The site on this bacterial tail fiber protein posed a mixed chemical problem. A helical patch set small hydroxyl groups among hydrophobic side chains, while a loop at the C-terminus offered an aromatic ring, a positive charge and backbone groups available for hydrogen bonding. A nanobody had to cover the nonpolar surfaces while satisfying the polar groups between them. All structures and binding effects described here were computed rather than measured, so however plausible, they remain predictions.

Target sequence: MSDTPSGTGCFSDGYIGQVFLFAGTFPPRGTVFAHGQVLSIAQNTALFSLLGTTYGGNGTTTFALPDMRGLEPAGVNYVICLGGIYPARN

Starting nanobody: QVQLVETGGGLVQPGGSLKLSCAASGSLSDMAVVGWYRQAPGKQRELVATMNDYGIIRSEDSVKGRFTISRDNAKNTVYLQMNSLKPEDTAVYYCNAVRVGYGAEDYWGQGTQVTVSS

Folding the sequences together gives this model.
């Protein structure tokens, strides 16, 4: 837990790759809606280390986020943290 | 601030081998992910291989079985052993490290040129 908020992360104690529900119409800073987007590996090295190509992408320059549309309750959205704390064993 | 410096690049004939080294100015034990990427002229920076704290290694298909990533935390060094080199492996190779903790921080080296030609 951090007592200093980060302007670049998902939220102060959010893990990279953490998925949560958000009722707003745009994703909070540090997140995107989990819509199966294709991302650059070189620009998202930490997230790629956790997800690999589990949800798609070419595994050389790109990987994909999960597509969670249609799984949401009550018309809210799943969002995924692109930045934040790396969930390391140590 | 961590600085990464790659060495070991050079000119090699097809079928040859090289071992790249990446010296870190700080402790590698603080790095959750280490990796090697490459970029040929006119192409995007491509994954070669990564290694994380969980022991998961990810590499692009064309180098599997030929390239091996490793790290020596006591020497603060990341390695890439490259065997059975092909002309298409010609690129600038970049070392990458990601710090553990609050807000993942990527560090990149300046790169080392590897040229595979007869």
């Amino acid at each position: 837990m951090s007592d200093t908020p980060s302007g670049t992360g998902c939220f102060s104690d959010g893990y990279i790759g953490q998925v949560f529900l958000f009722a707003g119409t745009f994703p909070p800073r540090g997140t995107v809606f989990a819509h199966g987007q294709v991302l650059s590996i070189a620009q998202n090295t930490a997230l790629f280390s956790l997800l690999g190509t589990t949800y798609g992408g070419n595994g050389t320059t790109t990987f994909a986020l999960p597509d969670m549309r249609g799984l949401e309750p009550a018309g809210v959205n799943y969002v995924i943290c692109l930045g934040g704390i790396y969930p390391a064993r140590n | 601030q961590v600085q990464l410096v790659e060495t070991g690049g050079g000119l090699v004939q097809p079928g040859g081998s090289l071992k790249l080294s990446c010296a870190a100015s700080g402790s590698l034990s603080d790095m959750a992910v280490v990796g090697w990427y490459r970029q040929a002229p006119g192409k995007q920076r491509e994954l070669v291989a990564t290694m994380n704290d969980y022991g998961i290694i990810r590499s692009e298909d064309s180098v599997k079985g030929r390239f091996t990533i490793s790290r020596d935390n006591a020497k603060n060094t990341v390695y890439l052993q490259m065997n059975s080199l092909k002309p298409e492996d010609t690129a600038v190779y970049y070392c990458n490290a990601v710090r553990v903790g609050y807000g993942a921080e990527d560090y990149w080296g300046q790169g080392t040129q590897v040229t595979v030609s007869s």

Residues are numbered sequentially along each chain, not by an antibody scheme, and every mutation was in the binder.

Trial 1 made Arg58Ser+Gly103Asn. Arg58 in CDR2 lay against target Phe48, Ser49 and Gly52 and hydrogen-bonded to the Ser49 backbone, while Gly103 in CDR3 grazed target Gly84. The pair was predicted to weaken binding, so the starting design remained the current lead. Ser58 kept no steady contact, and Asn103 stayed marginal. Elsewhere, binder Ala104 gained contact with target Tyr86, and binder Glu46 lost target Thr60. Serine was probably too short to replace the arginine.

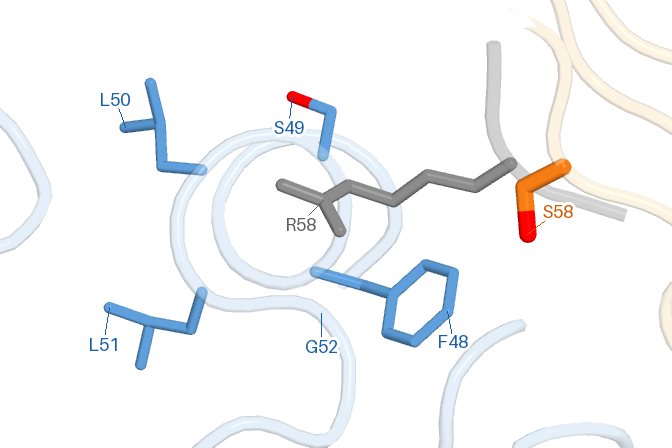
Arg58Ser near target Phe48, Ser49 and Gly52, with the old side chain gray, the new one orange and target residues blue. These views use one predicted model apiece and draw its polar contacts as dashes; some don't hold up in repeat predictions, and the text doesn't count them.

Trial 2, Arg58Ser+Ala104Ile, replaced the same arginine along with a CDR3 alanine that brushed target Ile16 and Gly84. The calculation strongly disfavored it and gave no reliable binding geometry. Since Ser58 was shared with trial 1, the larger drop suggested that Ile104 was a less suitable companion than Asn103.

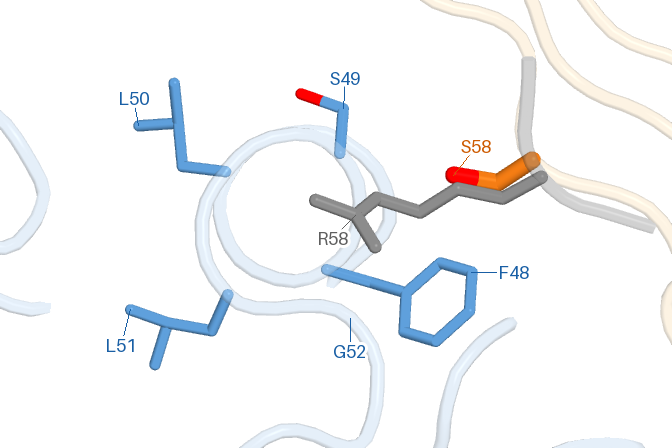
Arg58Ser beside the target stretch from Phe48 to Gly52.

Trial 3 combined Val33Ile+Arg58Tyr, enlarging a CDR1 valine that rested on target Ser49 and Tyr86 and placing a ring where arginine had met target Phe48. The variant was a much poorer predicted binder, with an uncertain placement. Crowding at position 33 or loss of the arginine's hydrogen bond could have contributed.

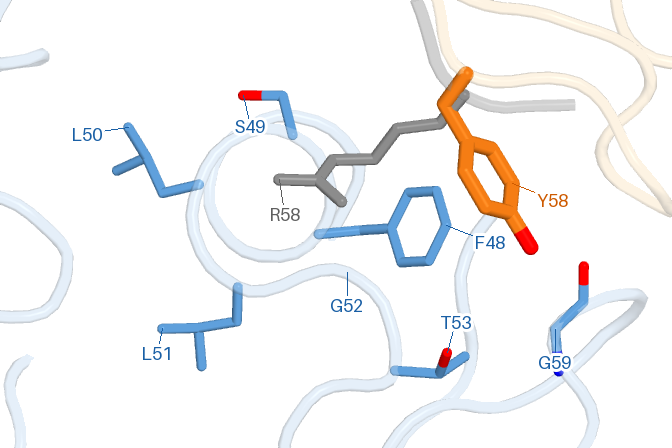
Arg58Tyr laid onto the earlier design's pose, near target Phe48, Ser49 and Gly52.

Trial 4, Ala104Val+Asp106Gly, changed CDR3, where Ala104 lightly touched target Ile16 and Gly84 and Asp106 hydrogen-bonded to target Thr45. Predicted affinity was lower. Val104 made the same faint contacts, and Gly106 hardly reached Thr45. Binder Asn96 gained a hydrogen bond to that threonine, but this apparently did not make up for the missing aspartate.

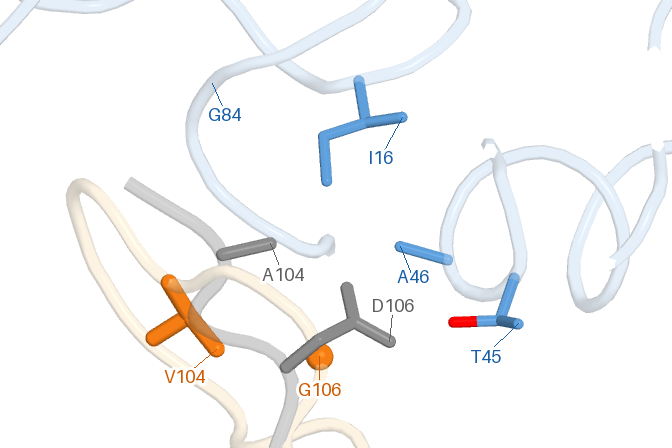
Ala104Val+Asp106Gly with target Ile16, Thr45, Ala46 and Gly84.

In trial 5, Asn52Ser+Arg58Tyr altered two CDR2 residues: an asparagine at the fringe of target Ser49 and Tyr86, and the arginine bonded to the Ser49 backbone. Binding was predicted to weaken greatly, and no dependable pose emerged. Every variant lacking Arg58 had now lost ground, which suggested that it mattered, although it was never changed alone.

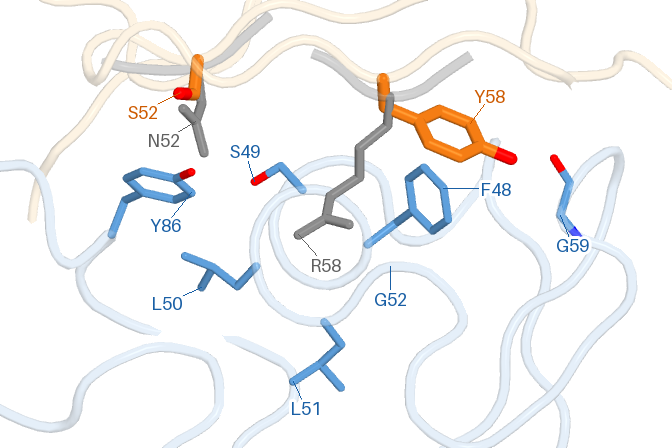
Asn52Ser+Arg58Tyr laid onto the earlier design's pose, with target Phe48, Ser49, Gly52 and Tyr86.

Trial 6 tested Tyr54Gly+Val98His. Tyr54 in CDR2 hydrogen-bonded to the backbone of target Pro87 and leaned on Ala88 and Arg89, while Val98 in CDR3 skimmed target Thr45 and Ala46. The combination was predicted to be very harmful, and the nanobody could not be placed with confidence. Glycine may have given up a hold on the target loop, and histidine may have fitted poorly against the helix.

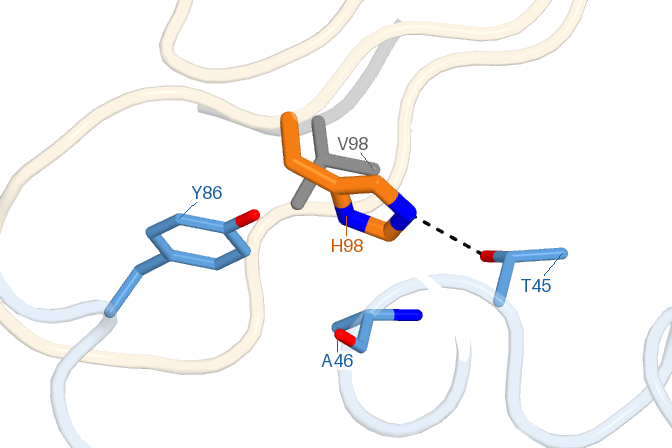
Val98His with target Thr45, Ala46 and Tyr86.

Trial 7 introduced Val33Asn+Gly101Thr, replacing the valine against target Ser49 and Tyr86 and a CDR3 glycine that grazed target Gly84, Ile85 and Tyr86. Predicted affinity was far lower, with no trustworthy pose. A polar amide might not have suited the valine's packing site, and threonine could have restricted the CDR3 backbone.

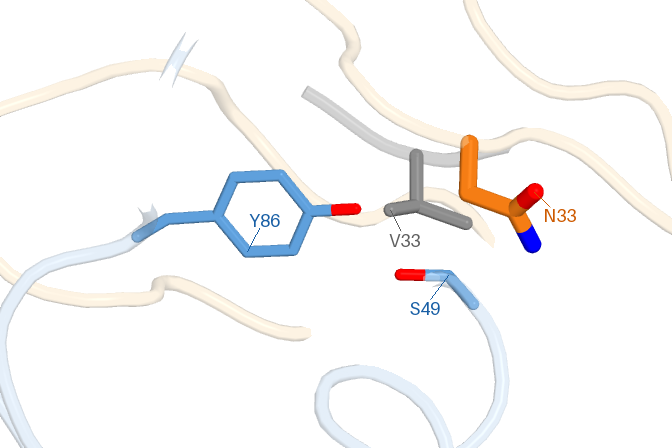
Val33Asn beside target Ser49 and Tyr86.

Trial 8, Val33Met+Asn96Trp, enlarged both that valine and a CDR3 asparagine resting on target Thr45. This pair was heavily disfavored by the calculation. Its contacts were too uncertain to read, but the larger side chains may have lacked room where the originals already met the target.

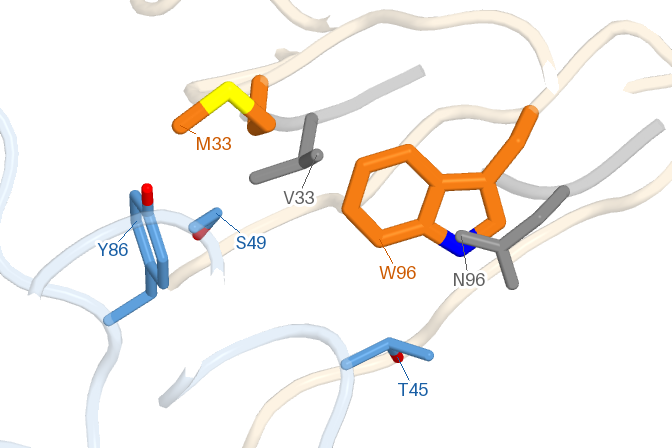
Val33Met+Asn96Trp with target Thr45, Ser49 and Tyr86.

Trial 9 made Asn52Leu+Gly101Tyr at two lightly engaged positions, the first near target Ser49 and Tyr86 and the second near target Gly84 to Tyr86. The result was a poorer predicted binder. Leu52 settled against Ser49, but Tyr101 found no lasting partner. The added packing may have been outweighed by the loss of a glycine that let CDR3 approach the target.

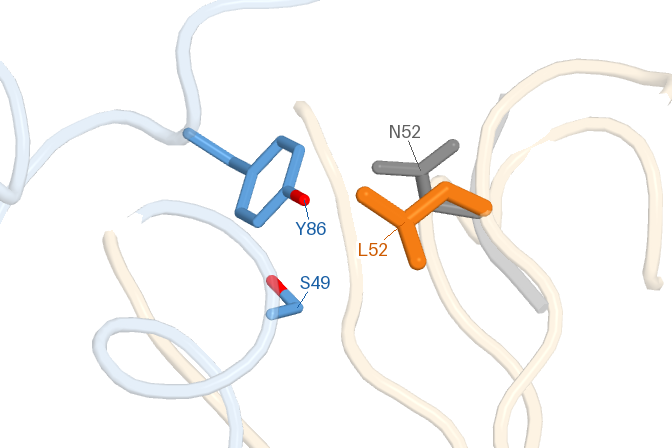
Asn52Leu near target Ser49 and Tyr86.

Trial 10, Asn96Gly+Tyr102Lys, replaced CDR3 side chains that lay against target Thr45 and Ser12, respectively. It was predicted to weaken binding sharply, leaving the complex poorly defined. Loss of packing at either position was a plausible cause, but the two could not be separated.

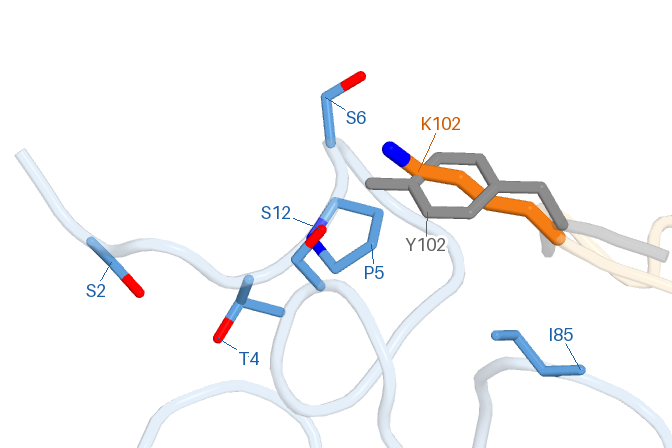
Tyr102Lys with target residues including Pro5, Ser6, Ser12 and Ile85.

In trial 11, Val33Thr+Asp53Ser put a hydroxyl where valine met target Ser49 and Tyr86, and removed a CDR2 carboxylate at the edge of target Ala88 and Arg89. Predicted affinity was much lower, and no convincing pose was found. Threonine is about the size of valine, so added polarity or a lost attraction to Arg89 seemed likelier than crowding.

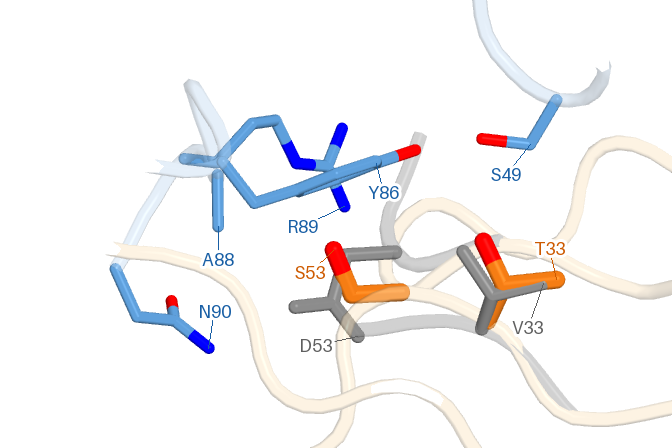
Val33Thr+Asp53Ser laid onto the earlier design's pose, near target Ser49, Tyr86, Ala88 and Arg89.

Trial 12 paired Val98Pro+Asp106Asn, changing the valine that skimmed target Thr45 and Ala46 and the aspartate bonded to Thr45. The mutations were predicted to be harmless but brought no clear gain, and they were not kept. Pro98 sat against Ala46, while Asn106 preserved the Thr45 hydrogen bond and added one to the backbone of target Ala42. Binder Asn96 also bonded to Thr45, and binder Asn52 and Val100 met target Tyr86. However, Val100 left target Ala88 and binder Arg45 left Ala42, so gains and losses may have cancelled.

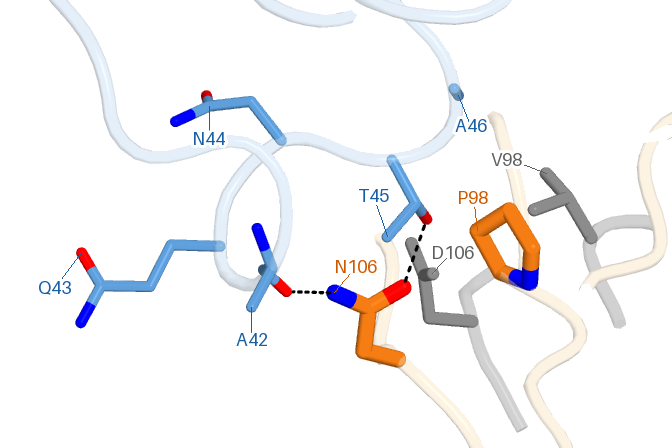
Val98Pro+Asp106Asn along the target stretch from Ala42 to Ala46.

Trial 13 tried Tyr54Leu+Val98Thr, replacing the tyrosine that held target Pro87 to Arg89 and the valine near target Thr45 and Ala46. The calculation disfavored it. Thr98 made firmer contact with Ala46, but Leu54 retained only Arg89. Leucine's side chain cannot form hydrogen bonds, so the lost link to the Pro87 backbone was a likely cost.

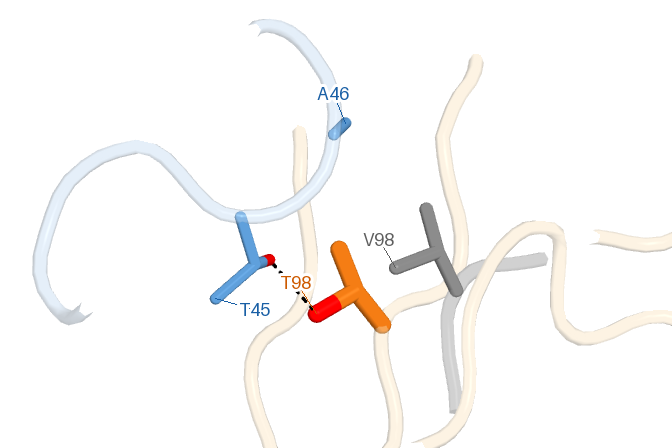
Val98Thr beside target Thr45 and Ala46.

Trial 14, Tyr54Arg+Val100Tyr, changed the same tyrosine and a CDR3 valine that rested on target Ala88. The pair was predicted to strengthen binding, and the variant became the current lead. Arg54 hydrogen-bonded to the backbone of target Asn90, while Tyr100 covered both Tyr86 and Ala88 of the target. Arginine probably substituted one backbone link for another as the new ring widened the packing, though neither mutation was tested alone.

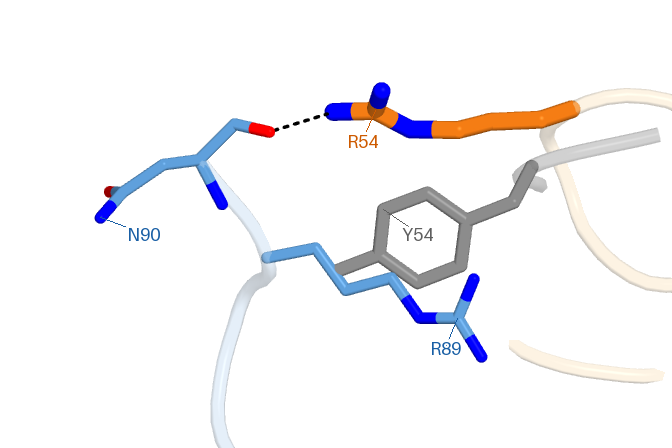
Tyr54Arg near target Arg89 and Asn90, with the old binder laid onto the new pose.

Trial 15 added Asn52Tyr+Ile56Thr at CDR2 positions that had no steady target contact in the current lead. This gave a better predicted binder, and both mutations were carried forward. Tyr52 lay against target Ser49 and hydrogen-bonded to its backbone, whereas Thr56 remained unengaged. The contacts pointed to the tyrosine's combination of ring and hydroxyl, but an indirect contribution from Thr56 could not be excluded.

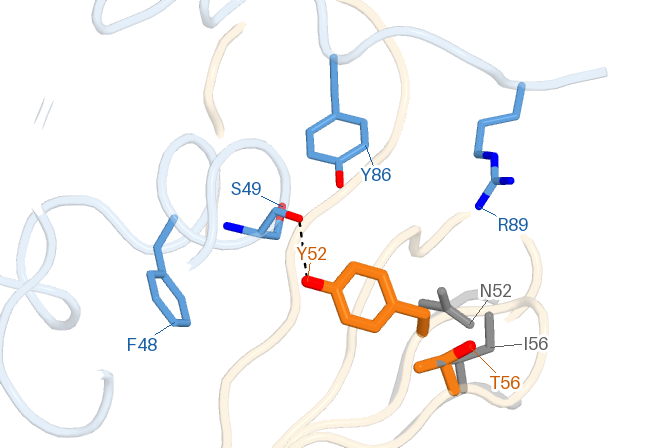
Asn52Tyr+Ile56Thr with target Phe48, Ser49, Tyr86 and Arg89.

Trial 16 made Gly101Met+Tyr102Leu. In the current lead, Gly101 shared a backbone-to-backbone hydrogen bond with target Tyr86, and Tyr102 bonded to target Asp13 while leaning on Ile85. The change was predicted to be harmful and was not kept. Met101 only brushed Ile85 and Tyr86, and Leu102 retained the Ile85 contact without the Asp13 bond. Binder Arg54 also lost its packing against target Arg89. The two missing hydrogen bonds offered the simplest explanation.

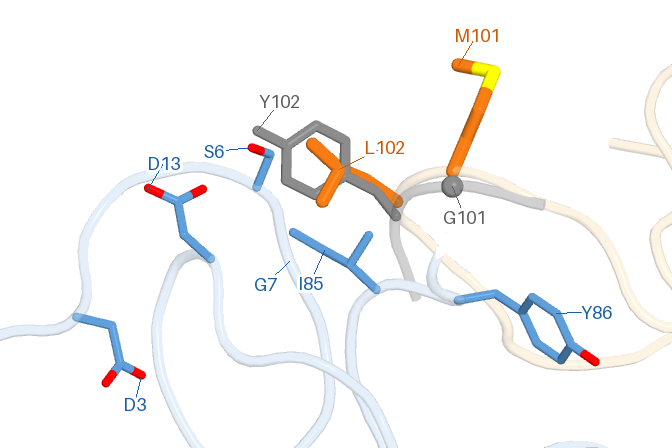
Gly101Met+Tyr102Leu with target Asp13, Ile85 and Tyr86.

The best design overall came from trial 15 and carried Asn52Tyr+Tyr54Arg+Ile56Thr+Val100Tyr. It was a far better predicted binder than the starting nanobody, although its interface was modelled with only moderate confidence.

Final nanobody: QVQLVETGGGLVQPGGSLKLSCAASGSLSDMAVVGWYRQAPGKQRELVATMYDRGTIRSEDSVKGRFTISRDNAKNTVYLQMNSLKPEDTAVYYCNAVRYGYGAEDYWGQGTQVTVSS

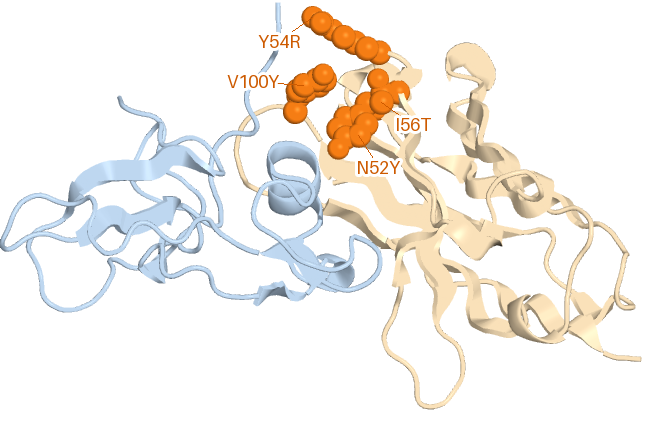
The final complex, with the target pale blue, the binder pale orange and the side chains that differ from the start as orange spheres.

On the target's C-terminal loop, the predictions favored aromatic packing combined with hydrogen bonds to the backbone. Binder Tyr100 covered target Tyr86 to Ala88, binder Gly101 paired with the Tyr86 backbone, and binder Tyr102 bridged target Ile85 and Asp13. Binder position 54 appeared to suit a long hydrogen-bond donor, with arginine accepted despite the nearby positive charge of target Arg89.

On the helical patch, the favored design placed binder Tyr52 at target Ser49 and binder Arg58 at target Phe48. Target Thr45 was met by binder Asn96, Val98 and Asp106, with asparagine also tolerated at 106 alongside Pro98. The binder's framework residues Tyr37, Arg45, Leu47 and Trp108 supplied further contacts but were never varied.

The predictions argued against replacing binder Val33, Arg58, Asn96, Gly101 or Tyr102, and against removing side-chain hydrogen bonding at positions 54 and 106. These cautions all rested on paired mutations, and the final contacts did not explain the one for Val33. Overall, the calculation favored extending the packing surface while keeping hydrogen bonds to both the helix and the loop.